Side-chain requirements for a nanobody against an actinomycete monooxygenase

The site on this Actinomycetes monooxygenase poses a mixed chemical problem. Its helices and strands present apolar side chains among arginines and exposed backbone groups, so a binder must cover hydrophobic surface while satisfying polar atoms that would otherwise face water. The binder here is a 121-residue nanobody (VHH). All structures and changes in binding are computed, and none has been checked by experiment.

Target sequence: MSNGGVTFVNRFTVKGDPEEFERAFAQVAKFMADQPGIKGYTLSRHTEDPQQYVNIALWEDAKALRAAVSHPEFGSHVGALRQLAVSTSDLYQDRHRVQG

Starting nanobody: QVQLVESGGGLVQAGGSLRLSCAASGFTSGILWVWWYRQAPGKEREWVAAILISDGSAWYADSVKGRFTISRDNAKNTVYLQMNSLKPEDTAVYYCNVMDIAASDSLRDYWGQGTQVTVSA

Folding the sequences together gives this model.
Amino acid sequence: MSNGGVTFVNRFTVKGDPEEFERAFAQVAKFMADQPGIKGYTLSRHTEDPQQYVNIALWEDAKALRAAVSHPEFGSHVGALRQLAVSTSDLYQDRHRVQG
Amino acid sequence: QVQLVESGGGLVQAGGSLRLSCAASGFTSGILWVWWYRQAPGKEREWVAAILISDGSAWYADSVKGRFTISRDNAKNTVYLQMNSLKPEDTAVYYCNVMDIAASDSLRDYWGQGTQVTVSA
């Protein structure tokens, strides 16, 4: 299958103030938005639980994501973010995209 | 199964040194990052240091720069935190946190149980 892109899903449970978490996330997102192969991201908060977030990021391929997470700046930004939340992530191969 | 075991904690006087170890076992894919965190009683967990396993590049929180050094021994699948010039405010349980990348390129995250460091005046 040749549609190529991958979707990275990272779910967060925030331990304290959601506003502080969002500010820390913005620093990680600023770094990631400049990395080769990123197509975009959306950070969303759960509609009923303000401590639950999901980031959905679209990447050209898994190689681009791997390069970004292997960049020297990645670890310090993520280290600081992980003070504020625990998270789990998964990577998905894109299968269908609706263009409207 | 995947295990992370921290060791090397103990009681030390201010100005002293300790070396912590994070021994990893059961990983079938490559370890990408290792972080050290610490948590003092009644406080939030605090990031301390990070190392990128592929090249050994290291980063530190401002509170420990110049005093702590993170390093790796890939043959032993072990990461170290050398802590010099210790202060009473370094007293905490220290945890290692490992991110690996599976053959499927999934990122996975593991935590150790922690080792106690106590720094007396």

Numbering is sequential along each chain, and residues belong to the binder unless marked as the target's. Initially, W33 and W35 of CDR1, framework residues Y37 and W47, and W59 of CDR2 cover the largely helical stretch from target V69 to Q83, while CDR3 reaches target F8, R66 and R82. Each mutant is made from and compared with the current lead, at first the starting nanobody.

1. The binder carrying L52F and L107V is predicted to underperform the current lead. L52 in CDR2 only grazes target S70, whereas L107 in CDR3 rests against target F8 and V69. The mutant cannot be placed reliably. Valine may be too short for that hydrophobic patch, although the bulkier F52 could also contribute.

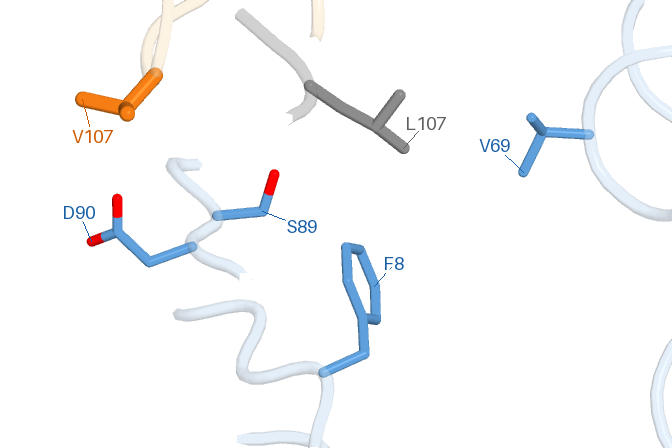
L107V is overlaid on the earlier pose, with the old side chain gray, the new one orange, and target F8, V69, S89 and D90 blue. Here and below, any dashes link polar atoms that lie close in one sampled model; some don't hold up in repeat predictions, and the text doesn't count them.

2. S106G with L107K is a predicted regression from the current lead. K107 leaves target F8 and V69 and merely brushes target S89, G106 remains peripheral, and D105 loses its salt bridge to target R66. Lost hydrophobic packing is a plausible cause, and glycine may also loosen CDR3.

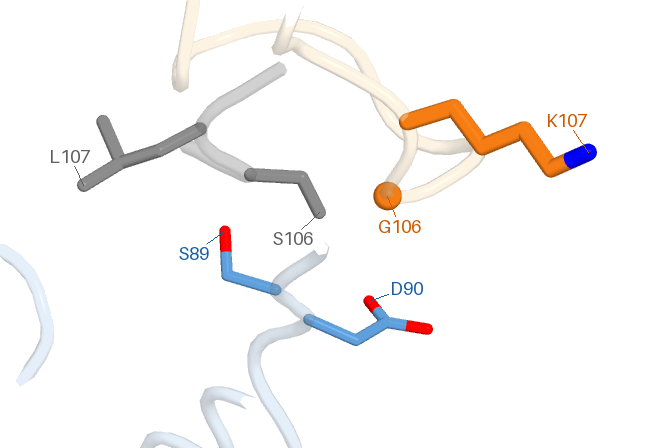
L107K and S106G appear beside target S89 and D90, with the old binder overlaid on the new pose.

3. Relative to the current lead, L107R with D109G is expected to bind worse. These CDR3 replacements put a charge where leucine meets apolar surface and remove the carboxylate that pairs with target R82. Either could matter, and no dependable pose is available.

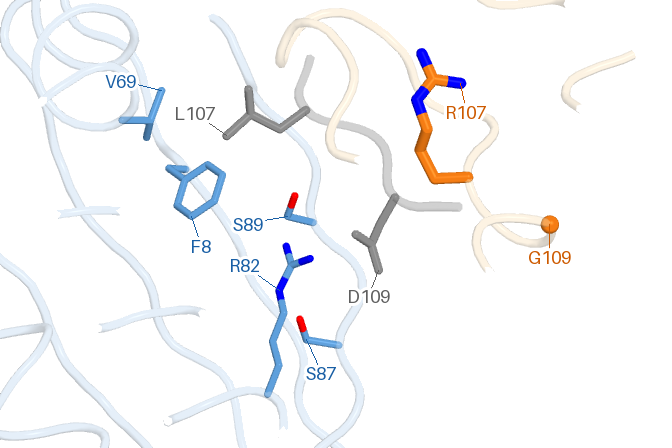
L107R and D109G are overlaid on the earlier pose near target F8, V69 and R82.

4. The binder carrying W33Q and W59Y is predicted to fall far below the current lead. W33 hydrogen-bonds to the backbone of target V69 and lies against target F74 and G75, while W59 covers target P72 and S76. The new contacts are uncertain, but shrinking both tryptophans probably sacrifices considerable buried surface.

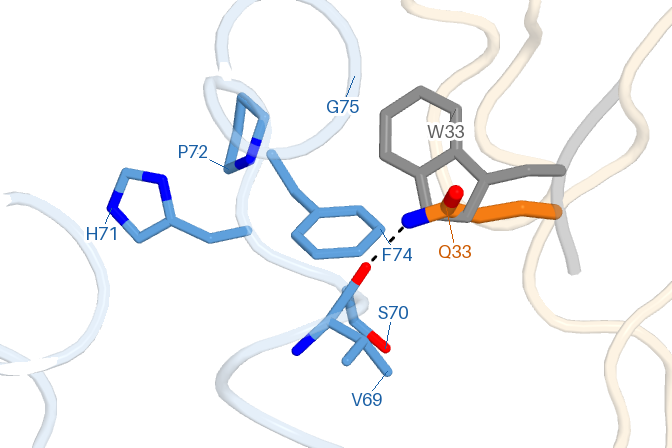
W33Q is shown with target V69, P72, F74 and G75.

5. S104K with L107E is computed to be a step back from the current lead. S104 in CDR3 has no persistent target contact, and the mutant's placement is unresolved. The likelier cost is a carboxylate facing target F8 and V69, although K104 is not tested separately.

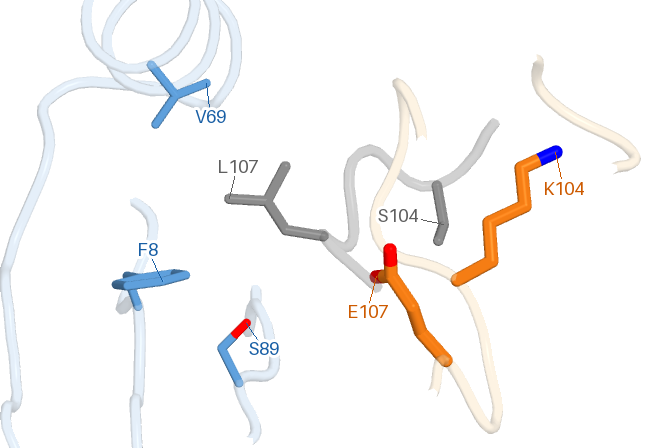
L107E and S104K are overlaid on the earlier pose near target F8, V69 and S89.

6. Relative to the current lead, L52M with D105S is predicted to bind about equally well. Methionine makes fuller contact with target S70, while S105 in CDR3 gives up both target A62 and the salt bridge to target R66. Either the bridge contributes little or the changes offset each other. Neither replacement is kept.

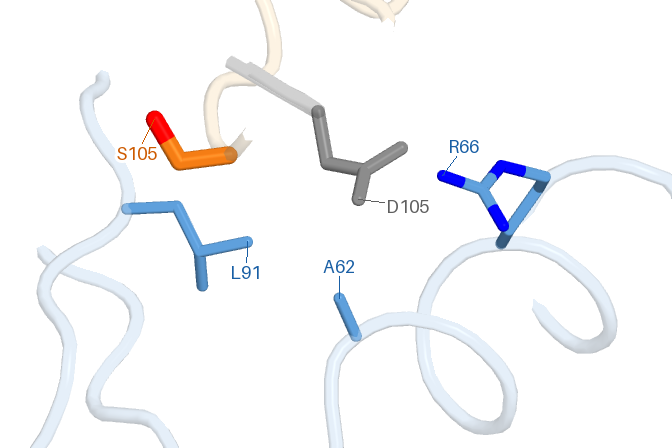
D105S is shown with target A62, R66 and L91.

7. The binder carrying S104A and D109S roughly matches the current lead in modelled binding and is not retained. A104 skims target V69, and S109 trades the salt bridge with target R82 for a glancing contact. Some packing is lost elsewhere, but L107 gains target F74, W59 gains target E73, and the S106 backbone hydrogen-bonds to target S89, which may compensate.

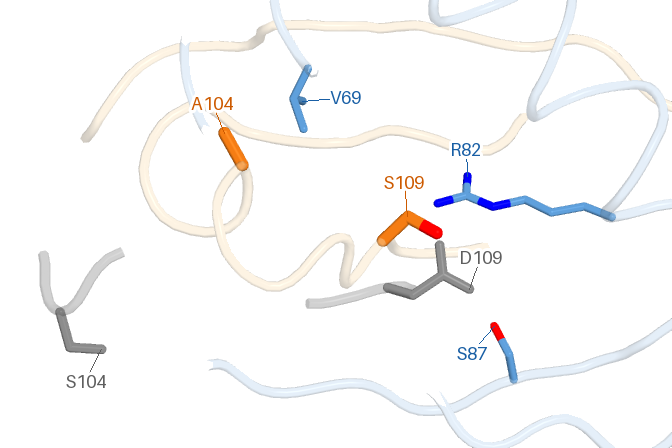
D109S and S104A are shown with target V69, R82 and S87.

8. W33M with D105E is a large predicted regression from the current lead. No trustworthy pose emerges. Glutamate keeps the charge that pairs with target R66, whereas methionine lacks both the flat ring and the NH donor of tryptophan, making position 33 the more probable source of the loss.

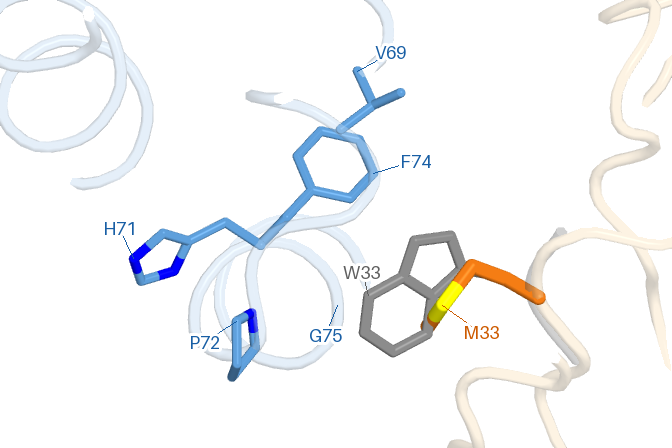
W33M is overlaid on the earlier pose near target V69, F74 and G75.

9. Relative to the current lead, W33F with D109F is expected to bind more weakly. F33 is still aromatic, but its ring cannot hydrogen-bond to the backbone of target V69, and F109 cannot form a salt bridge with target R82. Because the mutant's position is uncertain, these explanations rest on chemistry alone.

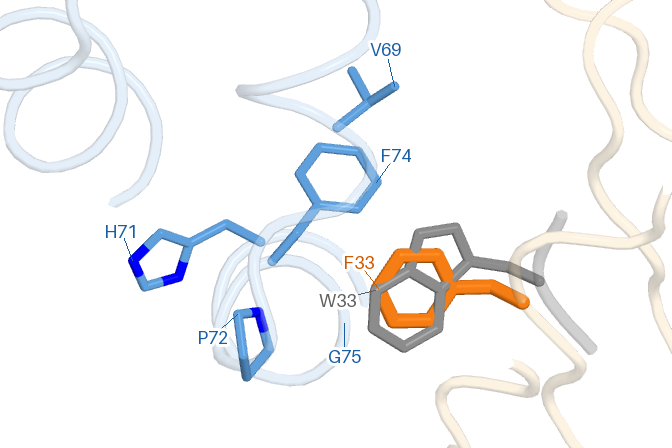
W33F is shown with target V69, F74 and G75.

10. The binder carrying L52Q and S106Q is predicted to outperform the current lead by a wide margin. Both original side chains make only marginal contact. Q52 now hydrogen-bonds to the backbone of target S70, and Q106 lies against target L91 and bonds to its backbone. Elsewhere, W59 gains packing with target E73 and L32 loses it with target V69. Glutamine appears to combine the reach and polarity that these backbone groups require. This mutant becomes the current lead.

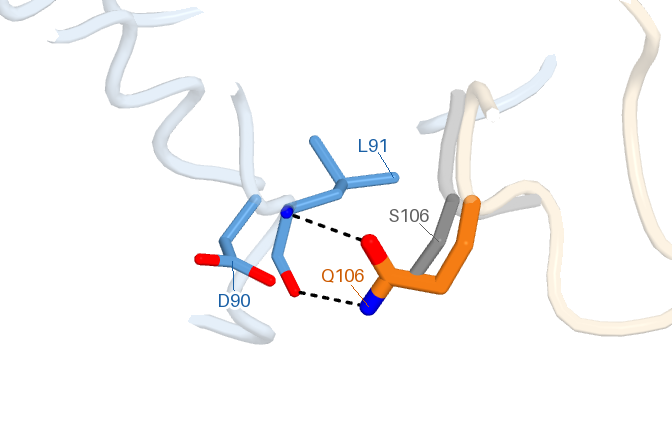
S106Q is shown with target D90 and L91.

11. L32N with W35H is computed to be a severe regression from the current lead. Within CDR1, L32 now touches the target only lightly, whereas W35 covers target F74, G75 and V78 and hydrogen-bonds to the backbone of target G75. The mutant has no reliable placement, but histidine is probably too small to do both jobs.

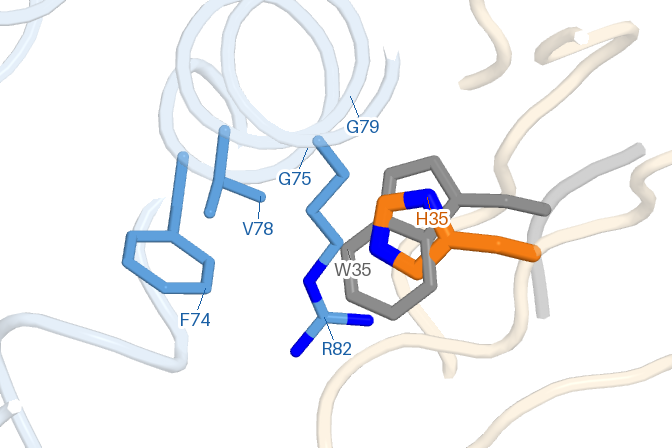
W35H is shown with target F74, G75, V78 and R82.

12. Relative to the current lead, D55S with D100R is predicted to bind better. Position 55 in CDR2 loses a faint contact with target P72, and position 100 in CDR3 has no stable contact before or after, so direct contacts do not explain the gain. The more positive net charge may help, as may the loss of a repulsive approach between R45 and target K15, even though W59 loses its hydrogen bond to target P72 and its packing with target E73. Both replacements are carried forward.

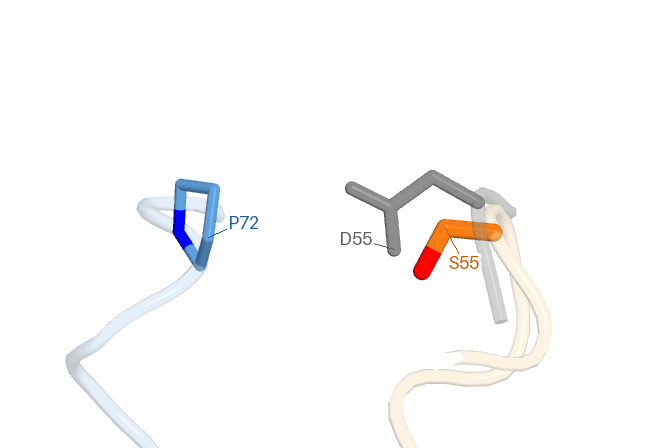
D55S is shown with target P72.

13. The binder carrying Q52L and Q106S is predicted to trail the current lead by a wide margin. Restoring the original residues removes the hydrogen bonds to the backbone of target S70 and L91, and renewed packing by L32 does not make up the difference. This supports the value of the glutamine pair without separating its members.

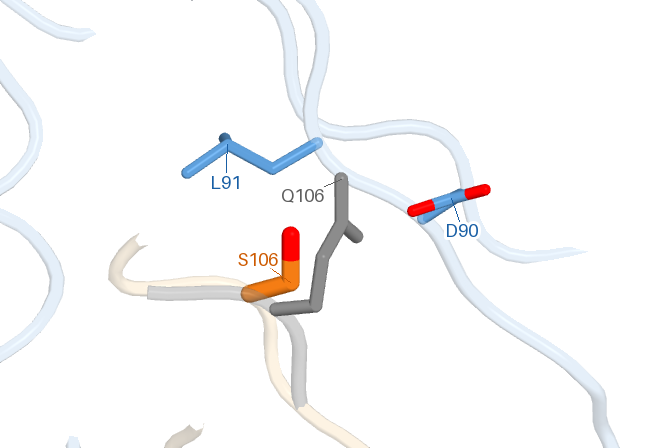
Q106S is shown with target D90 and L91.

14. N97E with D105L is a modelled regression from the current lead. In CDR3, E97 turns a hydrogen bond with target R82 into a salt bridge, while L105 keeps target A62 but loses the bridge to target R66. Y37 also loses its packing and hydrogen bond with target G79. The new ion pair apparently fails to repay these losses and the cost of desolvating a carboxylate.

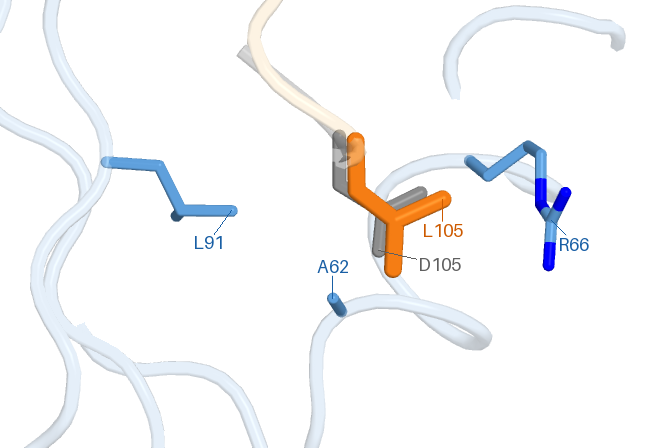
D105L is shown with target A62, R66 and L91.

15. Relative to the current lead, W33F with D105Y is expected to bind far worse. F33 still covers target F74 and G75 but loses target P72 and the hydrogen bond to target V69. Y105 lies along target A62, K63 and R66 without a salt bridge. Aromatic packing seems a poor substitute for the lost polar interactions, although the two effects are not separated.

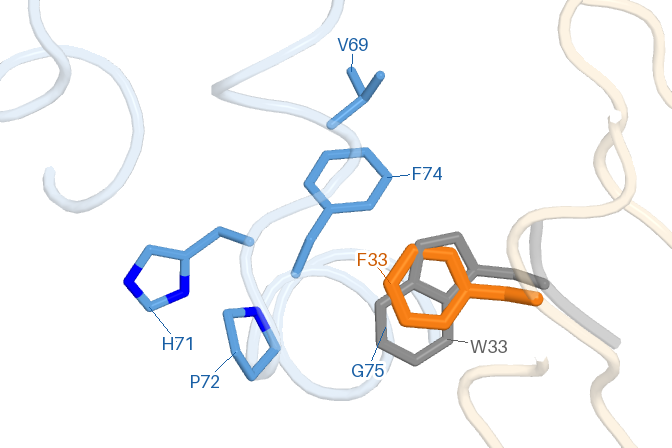
W33F is shown with target V69, P72, F74 and G75.

16. The binder carrying I101T and L107V is predicted to underperform the current lead severely. T101 in CDR3 preserves the contact with target R66, but V107 no longer reaches target F8 and only brushes target L65 and V69. Y37 also loses packing with target G79. As in mutant 1, valine appears too short, although the more polar T101 may share responsibility.

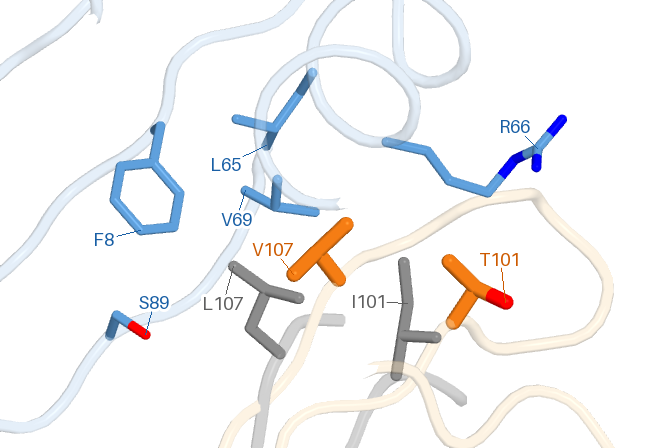
L107V and I101T are shown with target F8, L65, R66 and V69.

17. Q52L with Q106T is a large computed regression from the current lead. L52 grazes target S70 and P72, T106 settles against target D90 instead of L91, and both hydrogen bonds to the target backbone disappear. Threonine, like serine, is polar but probably lacks the necessary reach.

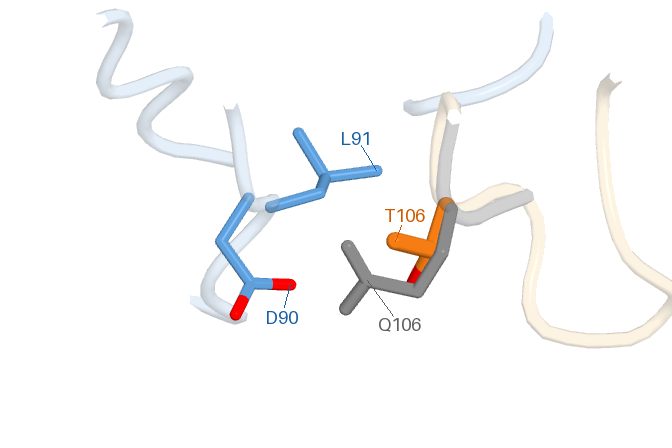
Q106T is shown with target D90 and L91.

The best design overall is mutant 12, which carries L52Q, D55S, D100R and S106Q. Its interface is modelled with confidence, and it is predicted to bind far better than the starting nanobody.

Final nanobody: QVQLVESGGGLVQAGGSLRLSCAASGFTSGILWVWWYRQAPGKEREWVAAIQISSGSAWYADSVKGRFTISRDNAKNTVYLQMNSLKPEDTAVYYCNVMRIAASDQLRDYWGQGTQVTVSA

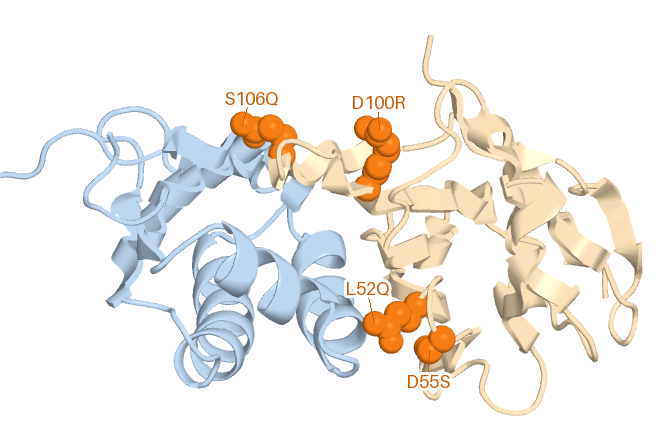
The final complex is shown with the target pale blue, the binder pale orange, and side chains that differ from the start as orange spheres.

Against this target, the predictions favor a hydrophobic center combined with hydrogen bonds to exposed backbone. Because every mutant pairs two replacements, individual preferences remain inferences. Tryptophans at 33 and 35 cover target F74 and G75 while bonding to backbone, leucine at 107 spans target F8 and V69, and glutamines at 52 and 106 reach the backbone of target S70 and L91. Y37 and W47 also line the interface but are untested. S55 and R100 are favored together despite lacking steady contacts.

D105 and D109 pair with target R66 and R82, yet each gives way to serine in one mutant with little predicted change, so these salt bridges appear less critical. The predictions disfavor smaller side chains at 33 and 35, shorter or charged ones at 107, and exchanging the glutamine pair for leucine at 52 and a short hydroxyl side chain at 106.